# A minibinder against a Stenotrophomonas DUF4375 protein

An arginine stands at the end of a helix, just ahead of a pair of glycines, in the DUF4375 domain-containing protein from Stenotrophomonas. The surface around it is the site for a helical minibinder of 86 residues. Every structure and binding outcome here is computed, and nothing has been measured.

Target sequence: MQDQRYFAINALINDVYRGGLDAYFQNSAGGYIAEALAGLGEMQQLDVRDIVLAAQQLLFGNEAMEDHHAQRRLQIYRADGYLDDEVETALDALDGRFYALVDDGQLEELLKAYAERHRLYAAF

Starting binder: MDIIKRYEIVEEKFKDGRSNPEEVKRIYREGSRKMIVSEDPEKAYEELKEFVKENKDNEIAKDVARFLIKQTGSDKQFEEIMEILK

The two are predicted to dock like this:
């Protein structure tokens, strides 16, 4: 439980920071969104959680996210491989908000404390 | 190998950050488009893998490798990319 929440948030940070929110949702770690949202709520990181929820709504609307990453890619992008222009603009704004919240390192420090508190790493 | 372990290996291997998130986003979106427009996703994978192999010291190729590894559910493909980067 806590191991999956730690993984899900760590992967969210790394995937979004290194590819944007659309990358996260089409990556294998995007299948752990429920764990990421729960962990962000547990850690009281509601602004980050709300960005992820907004991106999910933007990219998938009322469709259920497919389990397989390749199928999620087909839900996100048009058949020509591009995002709709309005979707891309809104998504890039969400990415910018995510970067602004994560760039000071506070979320990453909270995640380290979470891992230590729940003994998810060997403490050295 | 489960996905948690794969991500741990990948993040340790590629822990050096890039200085420009917008460039990384562009690379990722170009990789995604290639996978979508290809008639054969396996052929698209092989083409990107050959790019990584030919350019393995290039920072762009490292980002393409990360893209491929995080897109695969296959231990075979994961191990192929990790062997190239050895």
């Amino acid at each position: 439980m806590q191991d999956q929440r730690y993984f899900a948030i760590n992967a969210l940070i790394n995937d979004v920071y290194r590819g944007g929110l659309d990358a996260y949702f089409q990556n294998s770690a995007g299948g752990y969104i429920a764990e990421a949202l729960a962990g962000l709520g547990e850690m009281q990181q509601l602004d980050v959680r709300d960005i992820v929820l907004a991106a999910q709504q933007l990219l998938f609307g009322n469709e259920a996210m497919e389990d397989h990453h390749a199928q999620r890619r087909l839900q996100i992008y048009r058949a020509d491989g591009y995002l709709d222009d309005e979707v891309e603009t809104a998504l890039d704004a969400l990415d910018g908000r995510f970067y602004a919240l994560v760039d000071d390192g506070q979320l990453e420090e909270l995640l380290k404390a979470y891992a230590e508190r729940h003994r998810l790493y060997a403490a050295f | 190998m489960d996905i948690i372990k794969r991500y741990e290996i990948v993040e340790e291997k590629f822990k050096d950050g890039r200085s420009n998130p917008e460039e990384v986003k562009r690379i990722y979106r170009e990789g995604s488009r290639k996978m979508i427009v290809s008639e054969d996703p396996e052929k698209a994978y092989e083409e990107l893998k050959e790019f990584v192999k030919e350019n393995k010291d290039n920072e762009i190729a490292k980002d393409v490798a990360r893209f491929l590894i995080k897109q695969t559910g296959s231990d075979k493909q994961f191990e192929e990319i990790m062997e190239i980067l050895k």

Each candidate applies one or more swaps to the template, the best design up to that point, and is compared with it.

## Y7F, E11S and K25Q

Together, Y7F, E11S and K25Q appear to impair predicted binding severely. In the template, binder Tyr7 hydrogen-bonds to target Asp15, binder Glu11 lies against target Asn14, and binder Lys25 forms salt bridges with target Asp92 and Asp95. The swaps remove a hydroxyl and both charges, and the candidate cannot be placed reliably on the target. Losing the lysine's charge is a plausible cause, but no swap is isolated.

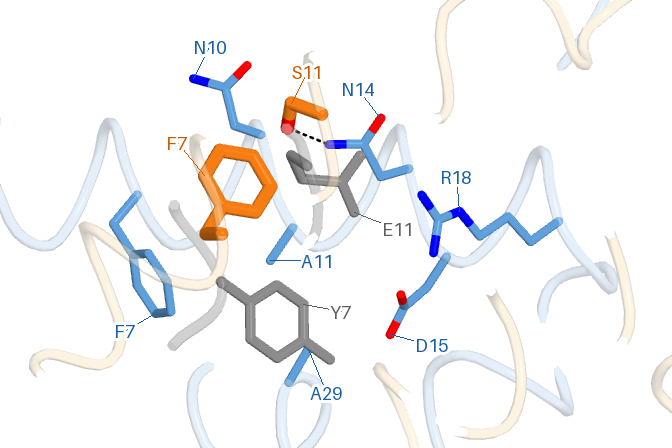
Y7F and E11S near target Phe7, Asn14 and Asp15, with old side chains gray, new ones orange and target residues blue. In every panel, a dashed line is a polar contact in that particular model; a bond that most other predictions lack is treated as absent in the text.

## V24S, Q71N and T72Y

V24S, Q71N and T72Y make predicted binding stronger. Binder Ser24 keeps valine's contact with target Arg18 and adds a hydrogen bond to its backbone. Asn71 retains glutamine's bond to target Asn27 but gives up those to Gln26 and Arg73. Tyr72 reaches that same pair, bonding to Gln26 and leaning on Arg73, whereas threonine only grazed the target. The swaps share the credit, and this candidate becomes the template.

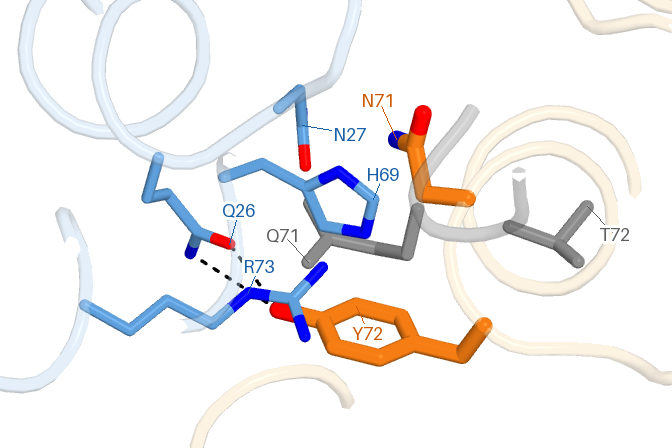
Q71N and T72Y beside target Gln26, Asn27, His69 and Arg73.

## F67M

Predicted affinity following F67M turns out higher. Both side chains rest against target Asp15 and Arg18, but flexible methionine may fit between these charged residues more easily than a rigid ring. Binder Tyr7 also recovers a hydrogen bond to target Asp15 that lapsed in the previous candidate. Met67 is carried forward.

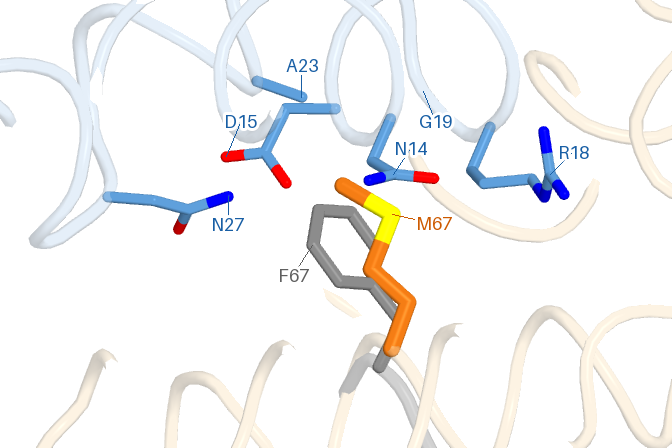
F67M beside target Asp15 and Arg18.

## R29P and I36V

With R29P and I36V, the binder is expected to bind far less strongly. In the template, binder Arg29 pairs with an acidic cluster of target Asp22, Glu88, Asp92 and Asp95, while Ile36 lies against target Arg73 and Tyr77. The candidate has no dependable bound arrangement. Proline removes the charge and probably distorts the binder's second helix, though the shorter valine may also contribute.

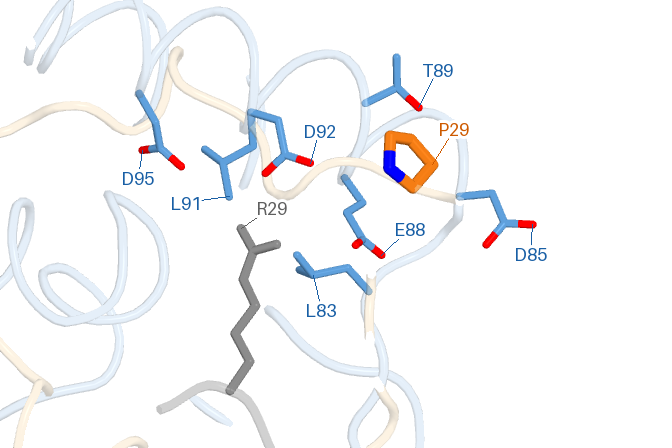
R29P near target Glu88, Asp92 and Asp95, with the variant laid onto the earlier design's pose.

## S32P and R33Y

After S32P and R33Y, modelled binding deteriorates. Binder Ser32 hydrogen-bonds to target Gln26, but proline makes no lasting contact and is poorly suited to a helix. Tyr33 trades arginine's contact with target Tyr82 for one with Tyr77 and bonds to the backbone of Gly81. Binder Ile36 and Val37 also lose contacts, suggesting that this end of the helix is disturbed.

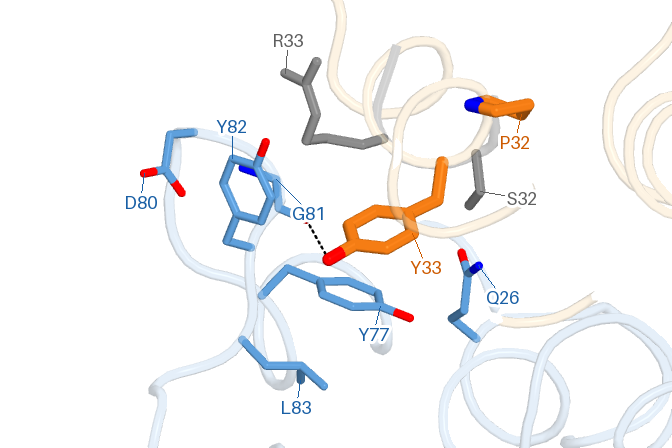
S32P and R33Y near target Gln26, Tyr77, Gly81 and Tyr82.

## S24W

The binder bearing S24W is predicted to stick to the target worse than the template. Tryptophan still touches target Arg18, but serine's hydrogen bond to its backbone disappears, as does a backbone bond from binder Lys25. A small polar side chain probably lets the two chains approach more closely here.

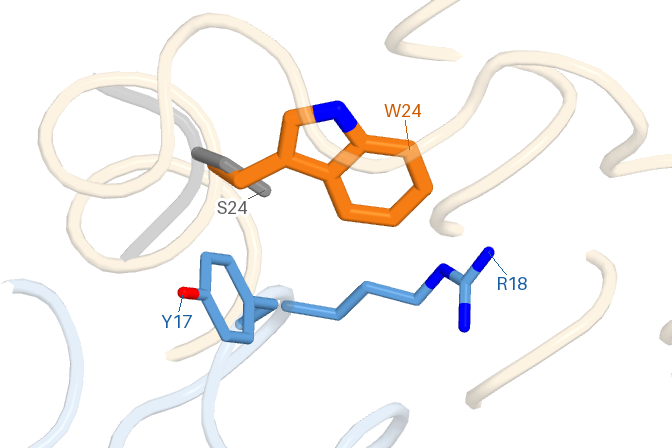
S24W beside target Tyr17 and Arg18.

## Y7H and F14Y

Y7H and F14Y appear to have little effect on predicted binding. Binder His7 stays against target Phe7 and Ala11 and hydrogen-bonds to Asn10 in place of Asp15. Tyr14 covers target Asn14 and Arg18 as phenylalanine does. Both positions keep a ring, which may explain the tolerance. The template is unchanged.

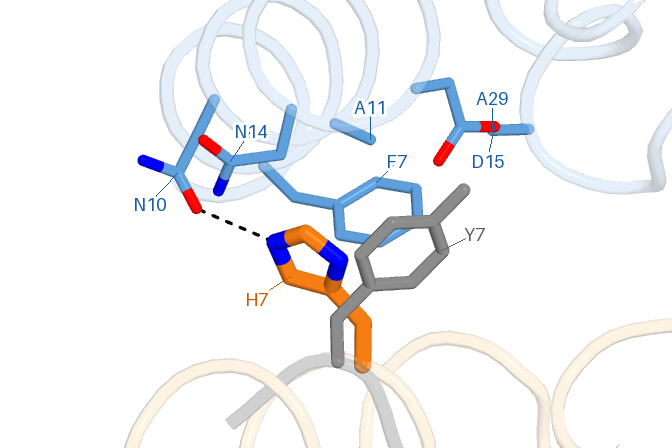
Y7H among target Phe7, Asn10, Ala11 and Asp15.

## Y7A, F14V and Y28M

Y7A, F14V and Y28M make computed binding much weaker. Binder Ala7 loses tyrosine's hold on the target, and Val14 keeps target Arg18 but no longer reaches Asn14. Met28 retains target Gly19 while losing Ala23 and the hydrogen bond to Asn27. Removing all these rings probably leaves too little surface in contact, although their separate shares are unknown.

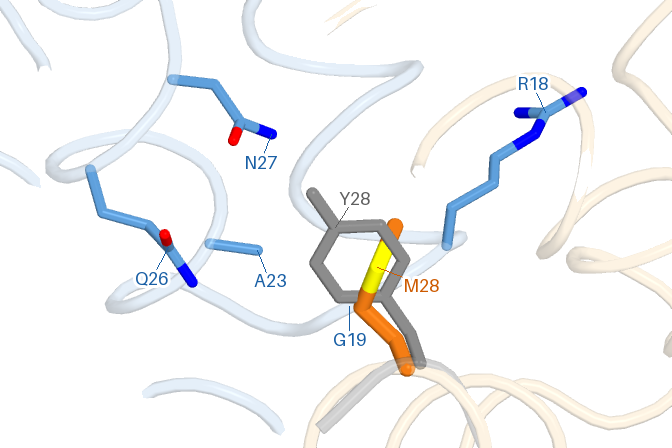
Y28M near target Gly19, Ala23 and Asn27.

## Y7F and F14G

Modelled affinity following Y7F and F14G turns out lower. Binder Phe7 loses the hydrogen bond to target Asp15 but still has broad contact, including target Phe7, Ala11 and Phe124. Gly14 offers only a backbone bond to target Arg18, where a ring had covered both Asn14 and Arg18. Glycine also tends to destabilize helices, making it the likelier cause.

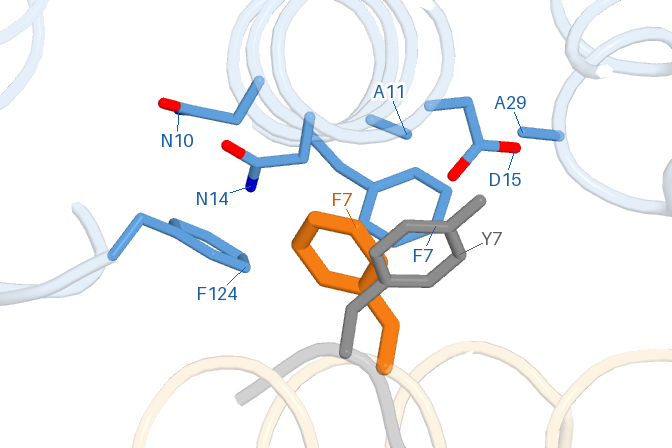
Y7F among target Phe7, Asn10, Ala11, Asn14 and Phe124.

## Y7V

If the binder is edited by Y7V, it is expected to bind about as strongly. Of tyrosine's partners, valine keeps only target Phe7. New contacts elsewhere may compensate, including binder Ile4 with target Tyr32 and binder Asp63 with target Arg18. The ring and its bond to Asp15 thus seem dispensable, which points suspicion toward the companion swaps in earlier candidates. The template keeps Tyr7.

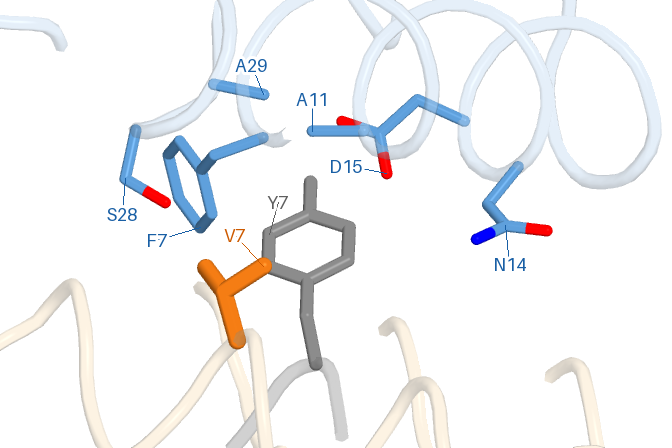
Y7V near target Phe7, Ala11 and Asp15.

## I3K, I4L and S24V

With I3K, I4L and S24V, predicted binding falls sharply. Binder Lys3 only skims target Ser28, where isoleucine sat closely, and Leu4 preserves the contact with target Phe7. Val24, like tryptophan before it, forfeits the bonds from binder positions 24 and 25 to the backbone of target Arg18. That fits a preference for serine, but these contacts do not fully explain so large a drop.

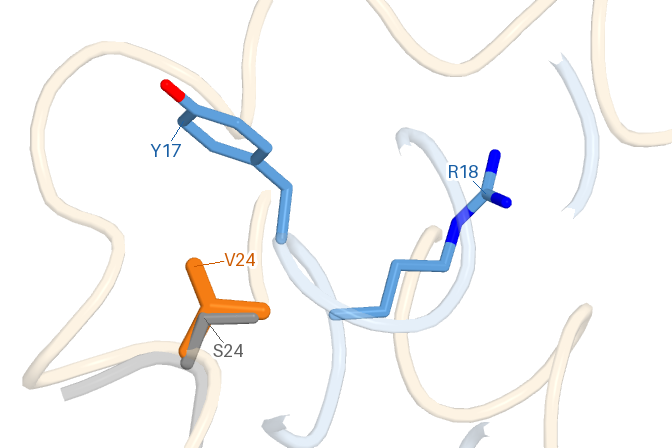
S24V beside target Tyr17 and Arg18.

## I36D, V37G and M67F

The candidate bearing I36D, V37G and M67F is modelled as sticking far worse than the template. Binder position 36 lets go of target Arg73 and Tyr77, position 37 of Asp80, and position 67 of Asp15 and Arg18. The whole binder shifts. Earlier designs contacted the target through Phe67, so stripping the nonpolar side chains from 36 and 37 may be what unseats it.

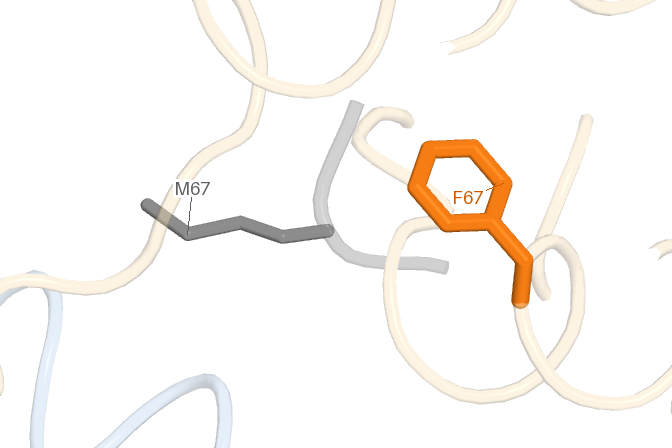
M67F, with the old binder laid onto the new pose and no target residue near enough to draw.

## R29Y

R29Y appears to impair computed binding. Tyrosine only brushes target Asp22 and Glu88, and arginine's salt bridges across the acidic cluster are gone. Since this swap stands alone and tyrosine fits a helix better than proline, it supports the inference that positive charge matters at binder position 29.

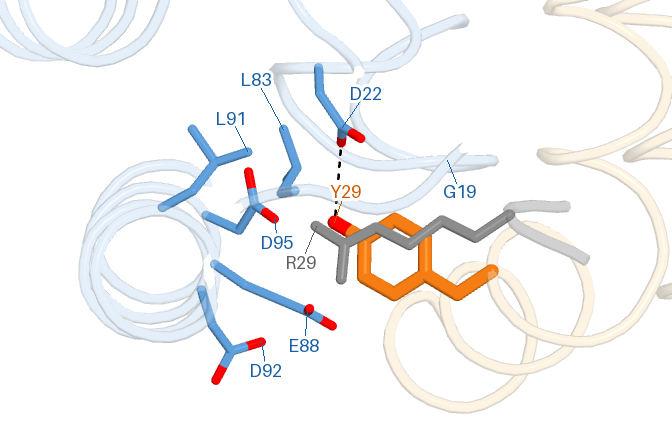
R29Y facing target Asp22, Glu88, Asp92 and Asp95.

## I36L and Y72D

I36L and Y72D make predicted binding stronger. Binder Leu36 keeps isoleucine's contacts with target Arg73 and Tyr77. Asp72 gives up tyrosine's hydrogen bond to target Gln26 and forms a salt bridge with Arg73. Binder Asn71 also gains bonds to target Ser28, and binder Arg33 to the backbone of target Asp80. The charge pairing is an appealing explanation, though neither swap is tested alone. Both enter the template.

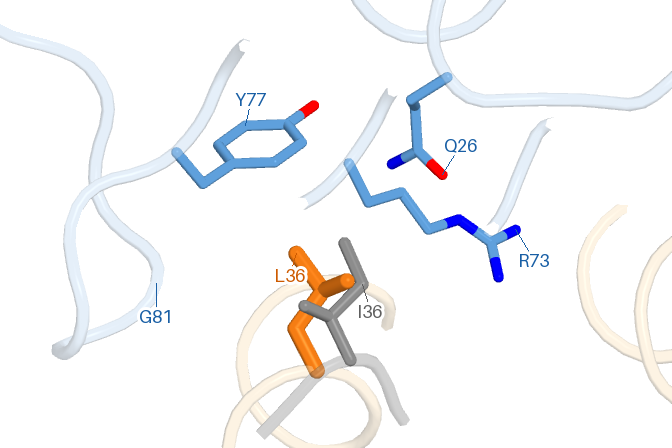
I36L beside target Arg73 and Tyr77.

## N71L

Computed affinity following N71L turns out lower. Binder Asn71 hydrogen-bonds to target Asn27 and Ser28. Leucine keeps the backbone bond to target His69, but its side chain rests against Gln26 and Arg73 instead. It is similar in size to asparagine, so the missing polar amide is the likely reason.

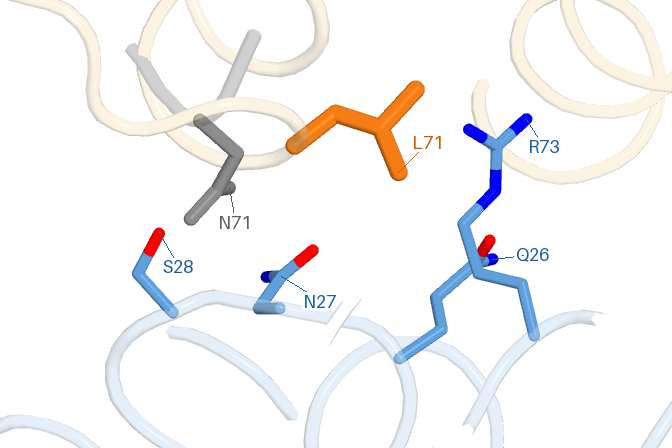
N71L among target Gln26, Asn27, Ser28 and Arg73.

## E22G and R33K

With E22G and R33K, the binder is predicted to bind less strongly. Glycine loses binder Glu22's marginal contact with target Tyr99 and may loosen the helix. Lys33 stays against target Gly81 and Tyr82, exchanging arginine's bond to the Asp80 backbone for one to Tyr82. These modest changes do not reveal which swap is responsible.

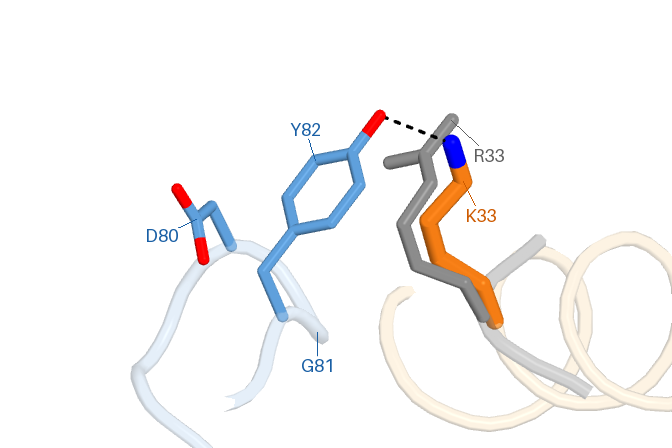
R33K beside target Asp80, Gly81 and Tyr82.

## Y28F and D63N

After Y28F and D63N, modelled binding holds roughly steady. Binder Phe28 loses the hydrogen bond to target Asn27, but still covers Gly19 and Ala23 and adds Gln26. Position 63 remains at the fringe of target Arg18. The ring at 28 seems to matter more than its hydroxyl, and the template stays.

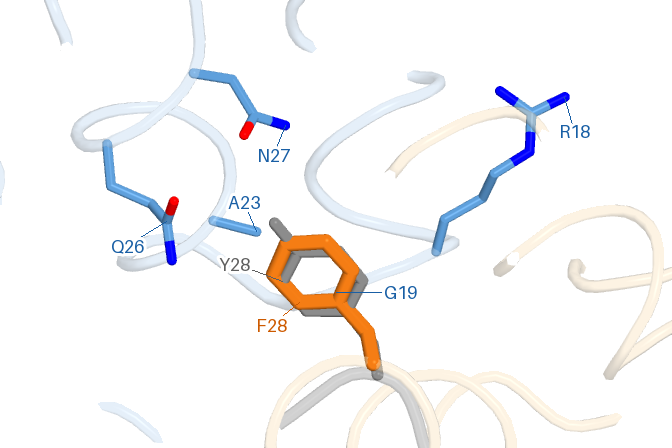
Y28F near target Gly19, Ala23, Gln26 and Asn27.

## The final design

The best design overall differs from the start by V24S, I36L, F67M, Q71N and T72D. Its predicted binding is far better, and its interface is modelled with confidence.

Final binder: MDIIKRYEIVEEKFKDGRSNPEESKRIYREGSRKMLVSEDPEKAYEELKEFVKENKDNEIAKDVARMLIKNDGSDKQFEEIMEILK

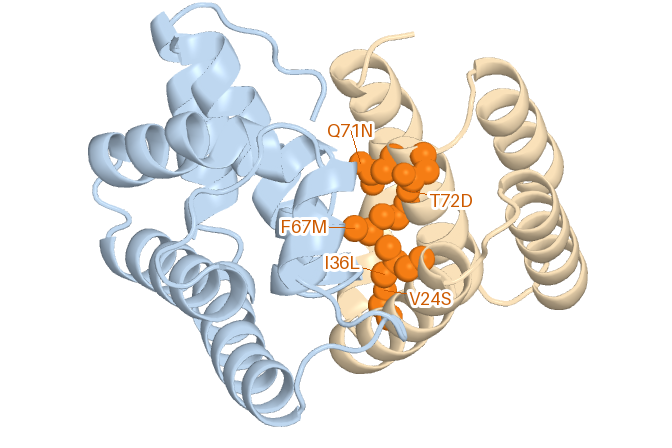
The final complex, with the target pale blue, the binder pale orange and side chains changed from the start as orange spheres.

## What this target wants

The predictions favor positive charge facing the target's acidic cluster, supplied by binder Arg29 and probably Lys25. Around target Arg18, they favor a small hydrogen-bonding serine at binder position 24, methionine at 67 and, less certainly, an aromatic ring at 14. Another ring at 28 suits the shallow surface of target Gly19 and Ala23.

Target Arg73 is well served by a nonpolar leucine at binder position 36 together with an acid at 72. Nearby, asparagine at 71 satisfies target Asn27 and Ser28. Binder position 7 is more forgiving, accepting valine or histidine.

The swaps to avoid are those that remove the charge at 29 or put nonpolar side chains at 24 or 71. Proline or glycine in the binder's helices also accompanies weaker predicted binding throughout, although always alongside other swaps.